The surface this antibody Fv covers, on a bacterial response regulator, combines helices, strands and the loops between them. It offers both hydrophobic and charged side chains. All structures and binding effects here are computed predictions, not measurements.

The target: MHNPEKKILAVVADLFFSVKIAETAKKAGIALEFVTNGEAVMGKAKDGPCLIIFDLNFDAVEPLRLLRELKADTETRDISLLGYLSHVQADLKREAEATGCDAVMARSAFSMNLPQILKRHAGIP

The starting design: VH: QVQLKESGPDLVQPSQTLSLTCTVSGFSLDPEYAHWVRQPPGKGLEWVGTLIWVDFPYYNSALKSRLSISRDTSKNQVFLKLSSLETEDTAMYYCTRRLRGGGNNKTLEYWGQGTSVTVSS VL: DIQMTQTTSSLSASLGDRVTFSCRASQDILSGLNWYQQKPDGTVKLLIFYTKELGSGVPSRFSGSGSGTDYSLTIANLEQEDFATYFCQQSLSNKLTFGSGTKLEIK

In silico complex, binder last:
């Protein structure tokens, strides 16, 4: 079984959330890597991160396609996938959920729960 | 051994609120997922809702306006509350969990024996 | 939402028979398909997850197959305890959905 250092991947390019996620991970001592090249996501996922976070509005990486690929691959299908979006994007939310995203949150809920999300996936109380 | 046990009233009246408790023994709660599933008499299984990670709920859209699922990790308990009961809410109610690491997070590996709830005037 | 269809509501078979259950999803579920057995007393047990992986303690006479939208459960050499109701469930979406179930009865 591959069990890395409880690393988290963030497929996020937005400056505000990139800073917020990085600061939260640093305060918690959690290994975090940002991935902004869609082609790199599958390779990084095969290293066995405990969570992948997607900005579902990061269109350049085609997040829905990546969600589908991650769920189709036996090496990555068990990785927890979290996506966040604007609360008014009901169609995108439904599509992400149907494509296999394990949790889809409005930005406000993601921001509010971010420390707990990171800590629970990294196994920190 | 890991066991799940549902408890609550077996007979309730329409318009009341159903309150069910799922108690886990033999292991502390898995922080990732807790589910409720129900089965009306003579019918199939229907997912009620799920708590994930930080007590973030996902609810069956048909029940969402009346439904609350929560937990108390210090007591290894998960709760279901369903308000404004209708006779159609009569069912066997199961709590289910995924308690192993790895594998599909939406695989219902452990099931309680179920608790029968009748909604009748 | 992803709909799961089990068009056969019941099957009849004898001890020692081989039977196959069918399940269809309304969209590609990427092999995220589970099978559950419900005994007459209401007890539910995971049989198969991710299309073909056996659950804990499940005998090898149970097997699963399929891809895309079409999936099957097969029981070889039926035993007395196998007469039960079988449900499929898609495990791709967080909004879980089940087929309506197929009851296996003694012929």
């Amino acid at each position: 079984m591959h069990n890395p250092e409880k690393k988290i991947l963030a497929v996020v390019a937005d400056l505000f959330f990139s800073v917020k996620i990085a600061e939260t991970a640093k305060k918690a001592g959690i290994a975090l890597e940002f991935v902004t090249n869609g082609e790199a996501v599958m390779g990084k996922a095969k290293d066995g991160p405990c969570l992948i976070i997607f900005d579902l509005n990061f269109d350049a990486v085609e997040p829905l396609r990546l969600l589908r690929e991650l769920k189709a691959d036996t090496e990555t299908r068990d990785i927890s996938l979290l996506g966040y979006l604007s609360h008014v994007q009901a169609d995108l939310k439904r599509e992400a959920e149907a494509t296999g995203c394990d949790a889809v949150m409005a930005r406000s809920a993601f921001s509010m729960n971010l420390p707990q999300i990171l800590k629970r996936h990294a196994g920190i109380p | 051994q890991v066991q799940l046990k549902e408890s609550g009233p077996d007979l309730v009246q329409p318009s009341q609120t159903l309150s069910l408790t799922c108690t886990v023994s033999g292991f502390s709660l898995d922080p990732e997922y807790a589910h409720w599933v129900r089965q009306p008499p003579g019918k199939g299984l229907e997912w009620v809702g799920t708590l994930i990670w930080v007590d973030f709920p996902y609810y069956n859209s048909a029940l969402k306006s009346r439904l609350s699922i929560s937990r108390d990790t210090s007591k290894n308990q998960v709760f279901l509350k369903l308000s404004s009961l209708e006779t159609e809410d009569t069912a066997m109610y199961y709590c289910t969990r995924r308690l192993r690491g790895g594998g599909n997070n939406k695989t219902l590996e452990y099931w309680g024996q179920g608790t029968s709830v009748t909604v009748s005037s | 939402d992803i709909q799961m269809t089990q068009t056969t509501s019941s099957l009849s078979a004898s001890l020692g028979d081989r039977v196959t259950f069918s399940c269809r999803a309304s969209q590609d579920i990427l092999s995220g398909l589970n099978w559950y057995q419900q005994k007459p007393d209401g007890t539910v047990k995971l049989l198969i997850f991710y299309t073909k992986e056996l659950g804990s303690g499940v005998p090898s006479r149970f097997s699963g197959s399929g891809s895309g939208t079409d999936y099957s459960l097969t029981i070889a050499n039926l035993e007395q305890e196998d007469f039960a109701t079988y449900f499929c469930q898609q495990s791709l979406s967080n909004k879980l959905t089940f087929g309506s179930g197929t009851k296996l009865e003694i012929k």

Binder residues are marked VH or VL and numbered sequentially along each chain; unmarked residues belong to the target. Each round tests mutations against the baseline, the best design so far.

## Round 1: VH 54 and 56

In CDR-H2, VH V54 rests against N113 and Q116, and VH F56 against M105. Are VH V54F and VH F56Y predicted to compromise binding?

No, they are predicted to strengthen it, and both enter the baseline. VH F54 keeps the valine's contacts and also reaches L82, M105 and I117, while VH Y56 stays on M105. The larger side chain probably fills a hydrophobic patch better, though the mutations share the credit.

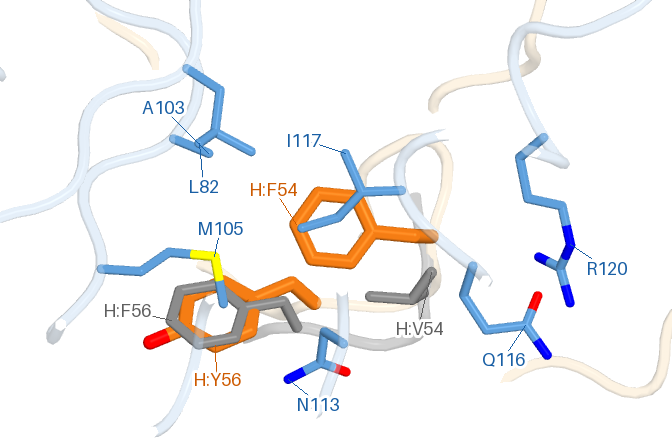
VH V54F and F56Y near target L82, M105 and I117, with old side chains gray, new ones orange and target residues blue. Only one of the repeated predictions is pictured each time, with dashes for its possible hydrogen bonds; the text goes by what most predictions agree on, which may be fewer bonds.

## Round 2: CDR-H2 and CDR-H3

VH F54 and VH Y56 both touch M105, VH G101 has no steady partner, and VH K106 pairs with D102. Are VH F54P, Y56L, G101D and K106R together likely to hurt the interaction?

Yes, they likely hurt it badly and are dropped. The proline loses L82, Q116 and I117, and the leucine moves to A103. The aspartate finds no partner, while the arginine keeps the salt bridge. Lost hydrophobic packing is a plausible cause, but no mutation is isolated.

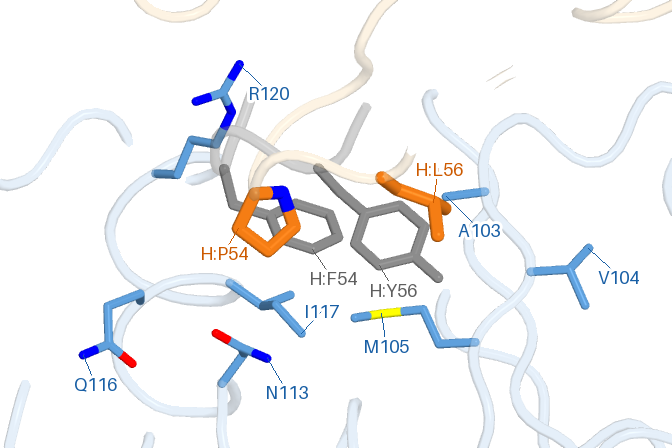
VH F54P and Y56L near target A103, M105, N113 and I117.

## Round 3: VH 52

VH I52 only grazes D102 and A103. What should VH I52V do to complex formation?

The complex is predicted to be favored, and the valine joins the baseline. It merely brushes D102, so its own contacts explain little. Trimming a methyl group may let other residues settle: VH Y33 now touches D102, VH K106 hydrogen-bonds to the G100 backbone, and VL N94 reaches E97.

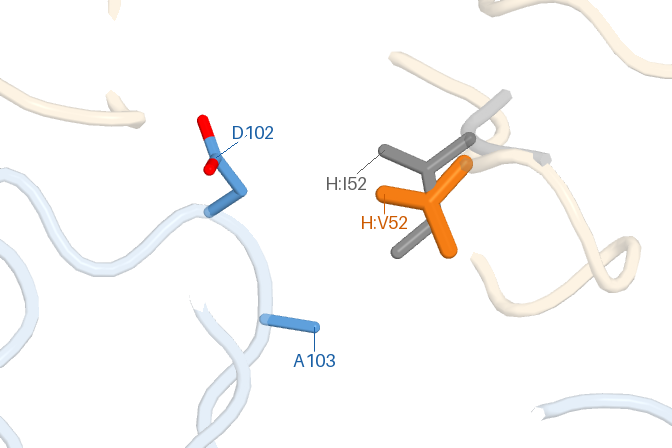
VH I52V beside target D102 and A103.

## Round 4: VH 54

VH F54 lies against L82, A103, M105, N113, Q116 and I117. Does VH F54Y make a weaker binder in the model?

Yes, predicted binding is far weaker, so phenylalanine stays. The tyrosine leaves L82, A103, M105 and N113 and sits against Q116, I117 and R120. Burying a hydroxyl among nonpolar groups is costly, which probably drives the ring out of the patch.

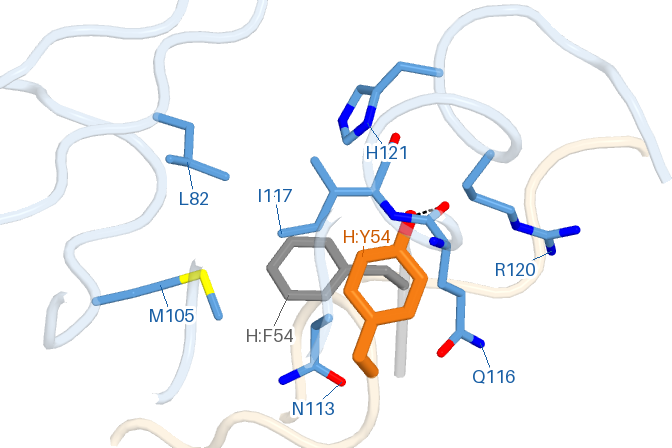
VH F54Y among target L82, M105, Q116, I117 and R120.

## Round 5: VH 54 and VL 93

VH F54 occupies the hydrophobic patch, while VL S93 in CDR-L3 skims E97 and A98. Would a variant with VH F54L and VL S93D outcompete the baseline?

No, it is predicted to lose heavily and is set aside. No reliable pose emerges, so there are no contacts to interpret. Leucine might underfill the patch, or aspartate might repel E97.

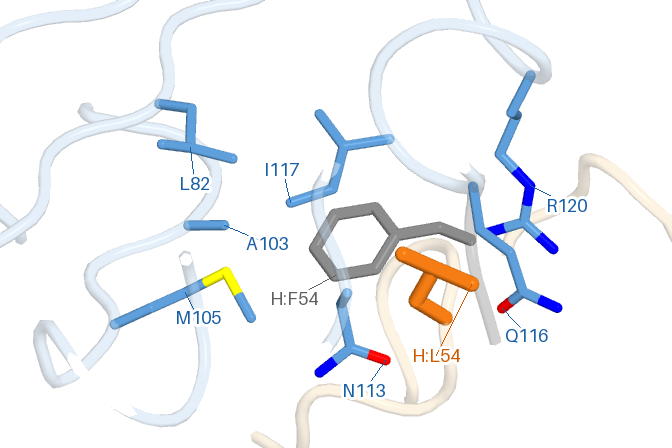
VH F54L with target L82, M105 and I117.

## Round 6: VH 106

VH K106 in CDR-H3 forms a salt bridge with D102 and a hydrogen bond to the G100 backbone, close to the like-charged K71. Is VH K106R expected to compromise binding?

No, predicted binding is intact but no better, so the baseline stands. Arginine gives up the G100 bond and keeps the salt bridge, suggesting that either positive side chain can serve D102.

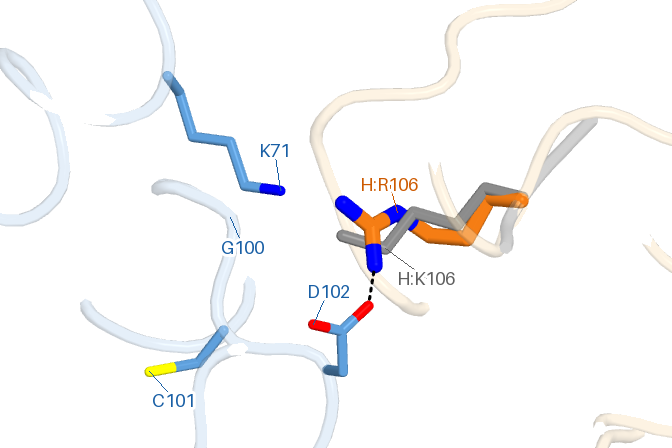
VH K106R near target K71, G100 and D102.

## Round 7: VH 53, 102 and 106, and VL 32

VH W53 touches L51, S80, L82, R120 and H121 and bonds to the I117 backbone. VH G102 brushes D78, VH K106 pairs with D102, and VL G32 has no steady contact. Are VH W53Y, G102R and K106R, plus VL G32H, likely to hurt the interaction?

No, they should help, and all four enter the baseline. VH Y53 keeps the backbone bond and lies against I117, R120, H121 and I124. VH R102 forms a salt bridge with D78 despite nearby R77, VH R106 holds D102, and VL H32 meets K71 and R77.

Replacing the glycines plausibly adds useful contact where there was little. The credit cannot be divided, though VH K106R alone made no clear difference.

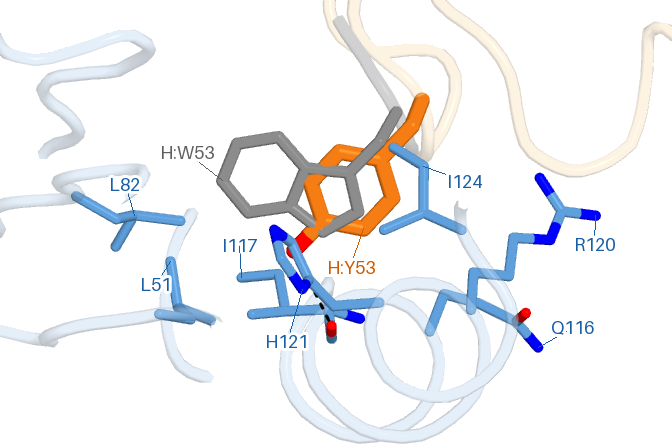
VH W53Y near target I117, R120, H121 and I124.

## Round 8: VL 30 and 50

VL L30 in CDR-L1 rests on R68, K71 and A72. VL Y50 in CDR-L2 both packs against and hydrogen-bonds to R77 and D78. How should VL L30G and VL Y50V affect complex formation?

The complex is predicted to be disfavored, and neither is kept. Glycine makes no steady contact, valine hardly reaches R77, and the salt bridge from VL D28 to R68 disappears. Lysine and arginine have long nonpolar stems, and shrinking the residues that cover them probably costs packing.

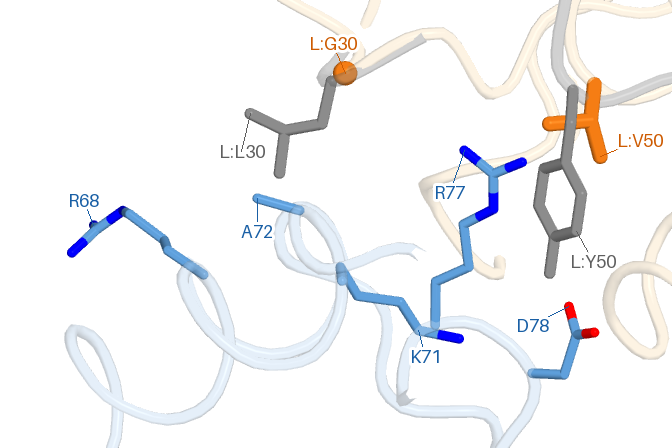
VL L30G and Y50V with target R68, K71, A72, R77 and D78.

## Round 9: VL 28

VL D28 in CDR-L1 forms a salt bridge with R68. Does VL D28N weaken predicted binding?

No, the prediction is essentially unchanged, and the baseline stays. Asparagine has no steady contact, so the bridge seems to contribute little, perhaps because water competes for both charges.

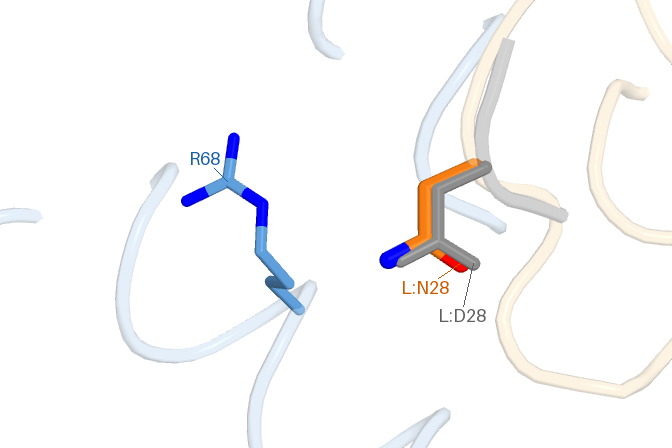
VL D28N beside target R68.

## Round 10: VH 105 and VL 93

VH N105 in CDR-H3 hydrogen-bonds to S80 and D102, and VL S93 touches A98. Would a variant with VH N105D and VL S93Q outcompete the baseline?

No, it is predicted to fall far behind and is discarded. The pose shifts: VH D105 pairs with R120, while VH D30 loses its bridge to that residue. VL Q93 stays on A98 and bonds to its backbone. Repulsion between the new aspartate and D102 is a likely cause, though it is not tested alone.

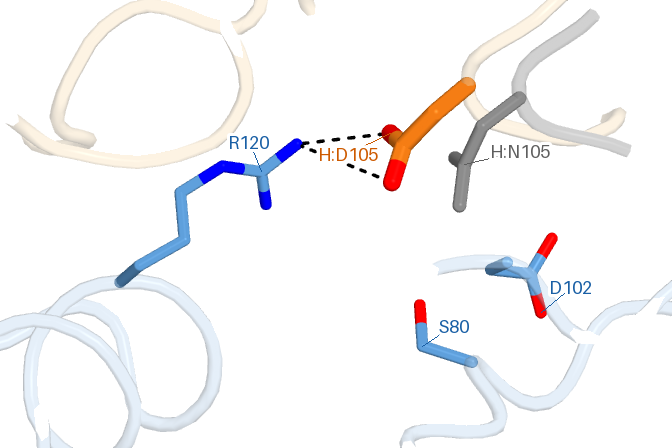
VH N105D with target S80, D102 and R120.

## Round 11: VL 50

VL Y50 lies against R77 and D78 and hydrogen-bonds to both. Is VL Y50F predicted to compromise binding?

No, modeled binding holds about level, and tyrosine remains in the baseline. Phenylalanine loses the hydrogen bonds but preserves the packing, so the hydroxyl appears dispensable here.

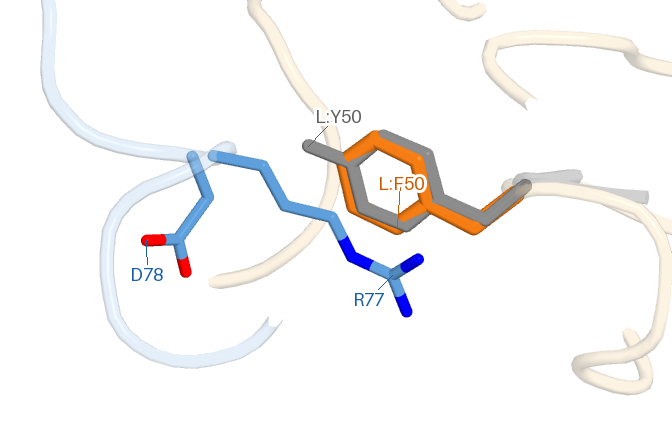
VL Y50F against target R77 and D78.

## Round 12: VH 58

VH Y58 in CDR-H2 touches A103 and bonds to the V104 backbone. Is VH Y58Q likely to hurt the interaction?

No, it probably stays about the same, and the baseline is retained. Glutamine bonds to the D102 backbone instead, while VH Y56 picks up A103. These substitute contacts may offset the missing ring.

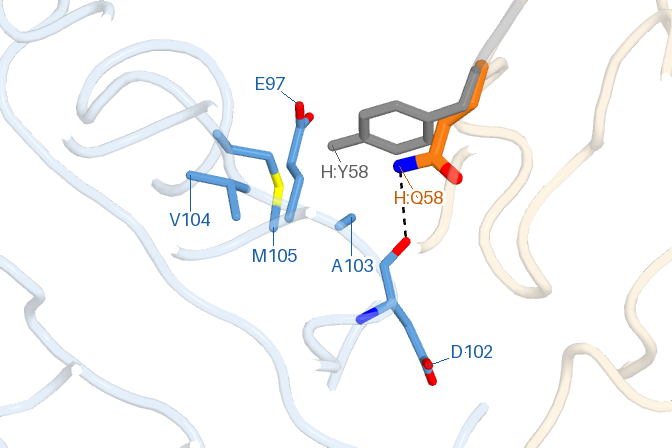
VH Y58Q near target D102, A103 and V104.

## Round 13: VH 33 and 105

VH Y33 in CDR-H1 touches I124 and hydrogen-bonds to D102, while VH N105 bonds to D102 and S80. What should VH Y33R and VH N105S do to complex formation?

The complex is predicted to be strongly disfavored, so both are dropped. Arginine reaches the D102 backbone without forming a salt bridge, and serine scarcely touches that residue. VH P31 also loses R120, G123 and I124. The polar network around D102 probably needs a close geometric fit, although either mutation could be responsible.

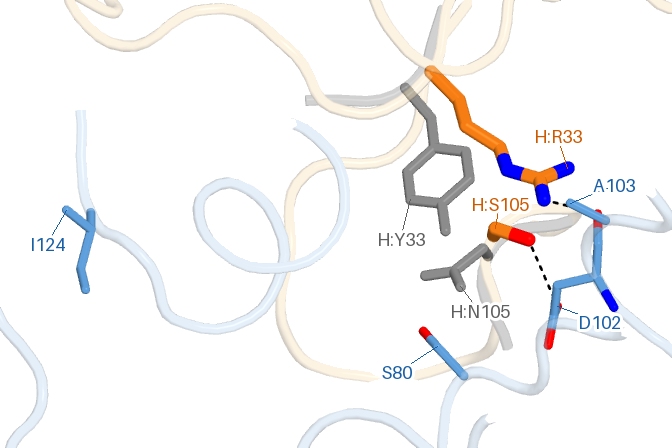
VH Y33R and N105S around target S80, D102 and I124.

## Round 14: VH 33 and 102, and VL 30 and 93

VH Y33 contacts D102 and I124, VH R102 pairs with D78, VL L30 covers R68, K71 and A72, and VL S93 touches A98. Do VH Y33F and R102S, with VL L30T and S93K, weaken predicted binding?

Yes, it is predicted to be far weaker, and the baseline stands. The model finds no dependable pose. Removing a hydrogen-bonding hydroxyl, a positive charge and hydrophobic bulk at once may be too much, but the cause is unresolved.

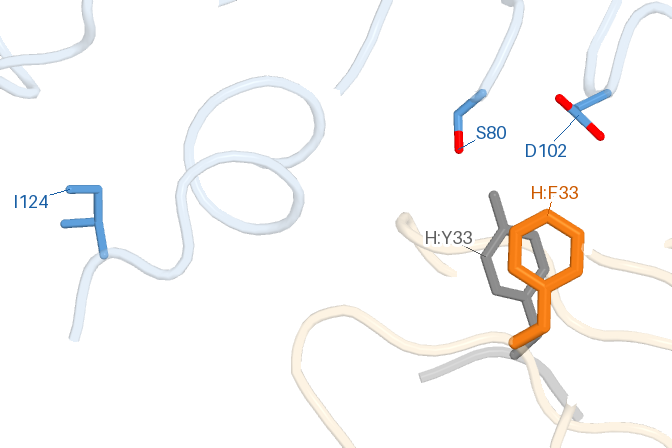
VH Y33F with target S80, D102 and I124.

## What the predictions favor

The best design comes from round 7 and carries VH I52V, W53Y, V54F, F56Y, G102R and K106R, plus VL G32H. It has a confidently modeled interface and is predicted to bind far better than the start.

Its sequence: VH: QVQLKESGPDLVQPSQTLSLTCTVSGFSLDPEYAHWVRQPPGKGLEWVGTLVYFDYPYYNSALKSRLSISRDTSKNQVFLKLSSLETEDTAMYYCTRRLRGRGNNRTLEYWGQGTSVTVSS VL: DIQMTQTTSSLSASLGDRVTFSCRASQDILSHLNWYQQKPDGTVKLLIFYTKELGSGVPSRFSGSGSGTDYSLTIANLEQEDFATYFCQQSLSNKLTFGSGTKLEIK

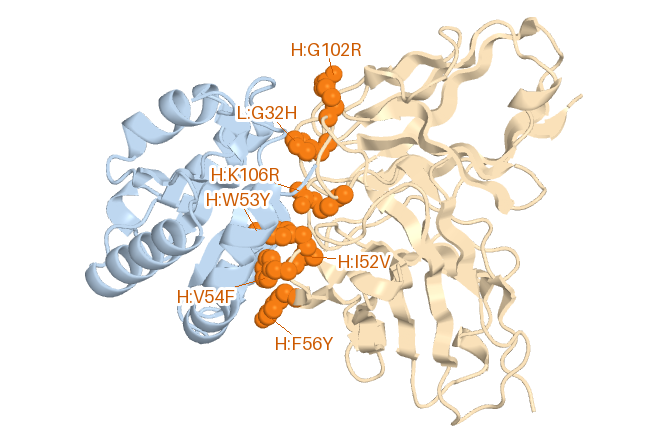
The final complex, with the target pale blue, the binder pale orange and side chains that differ from the start as orange spheres.

The predictions favor phenylalanine at VH 54 against L82, M105 and I117, flanked by aromatics at VH 53 and 56, with the smaller valine at VH 52. Around D102, they favor a positive charge at VH 106 and neutral hydrogen-bond donors, VH Y33 and N105. Arginine at VH 102 complements D78, while VL L30, VL H32 and a ring at VL 50 cover the surface from R68 to D78. Much of this rests on combined mutations.

The charge at VL 28, the hydroxyl at VL 50 and the ring at VH 58 each look optional. The clearest thing to avoid is a hydroxyl on the VH 54 ring. With less certainty, the predictions also discourage shrinking VH 54, stripping bulk from VL 30 and 50, or placing an acidic side chain beside the target's D102.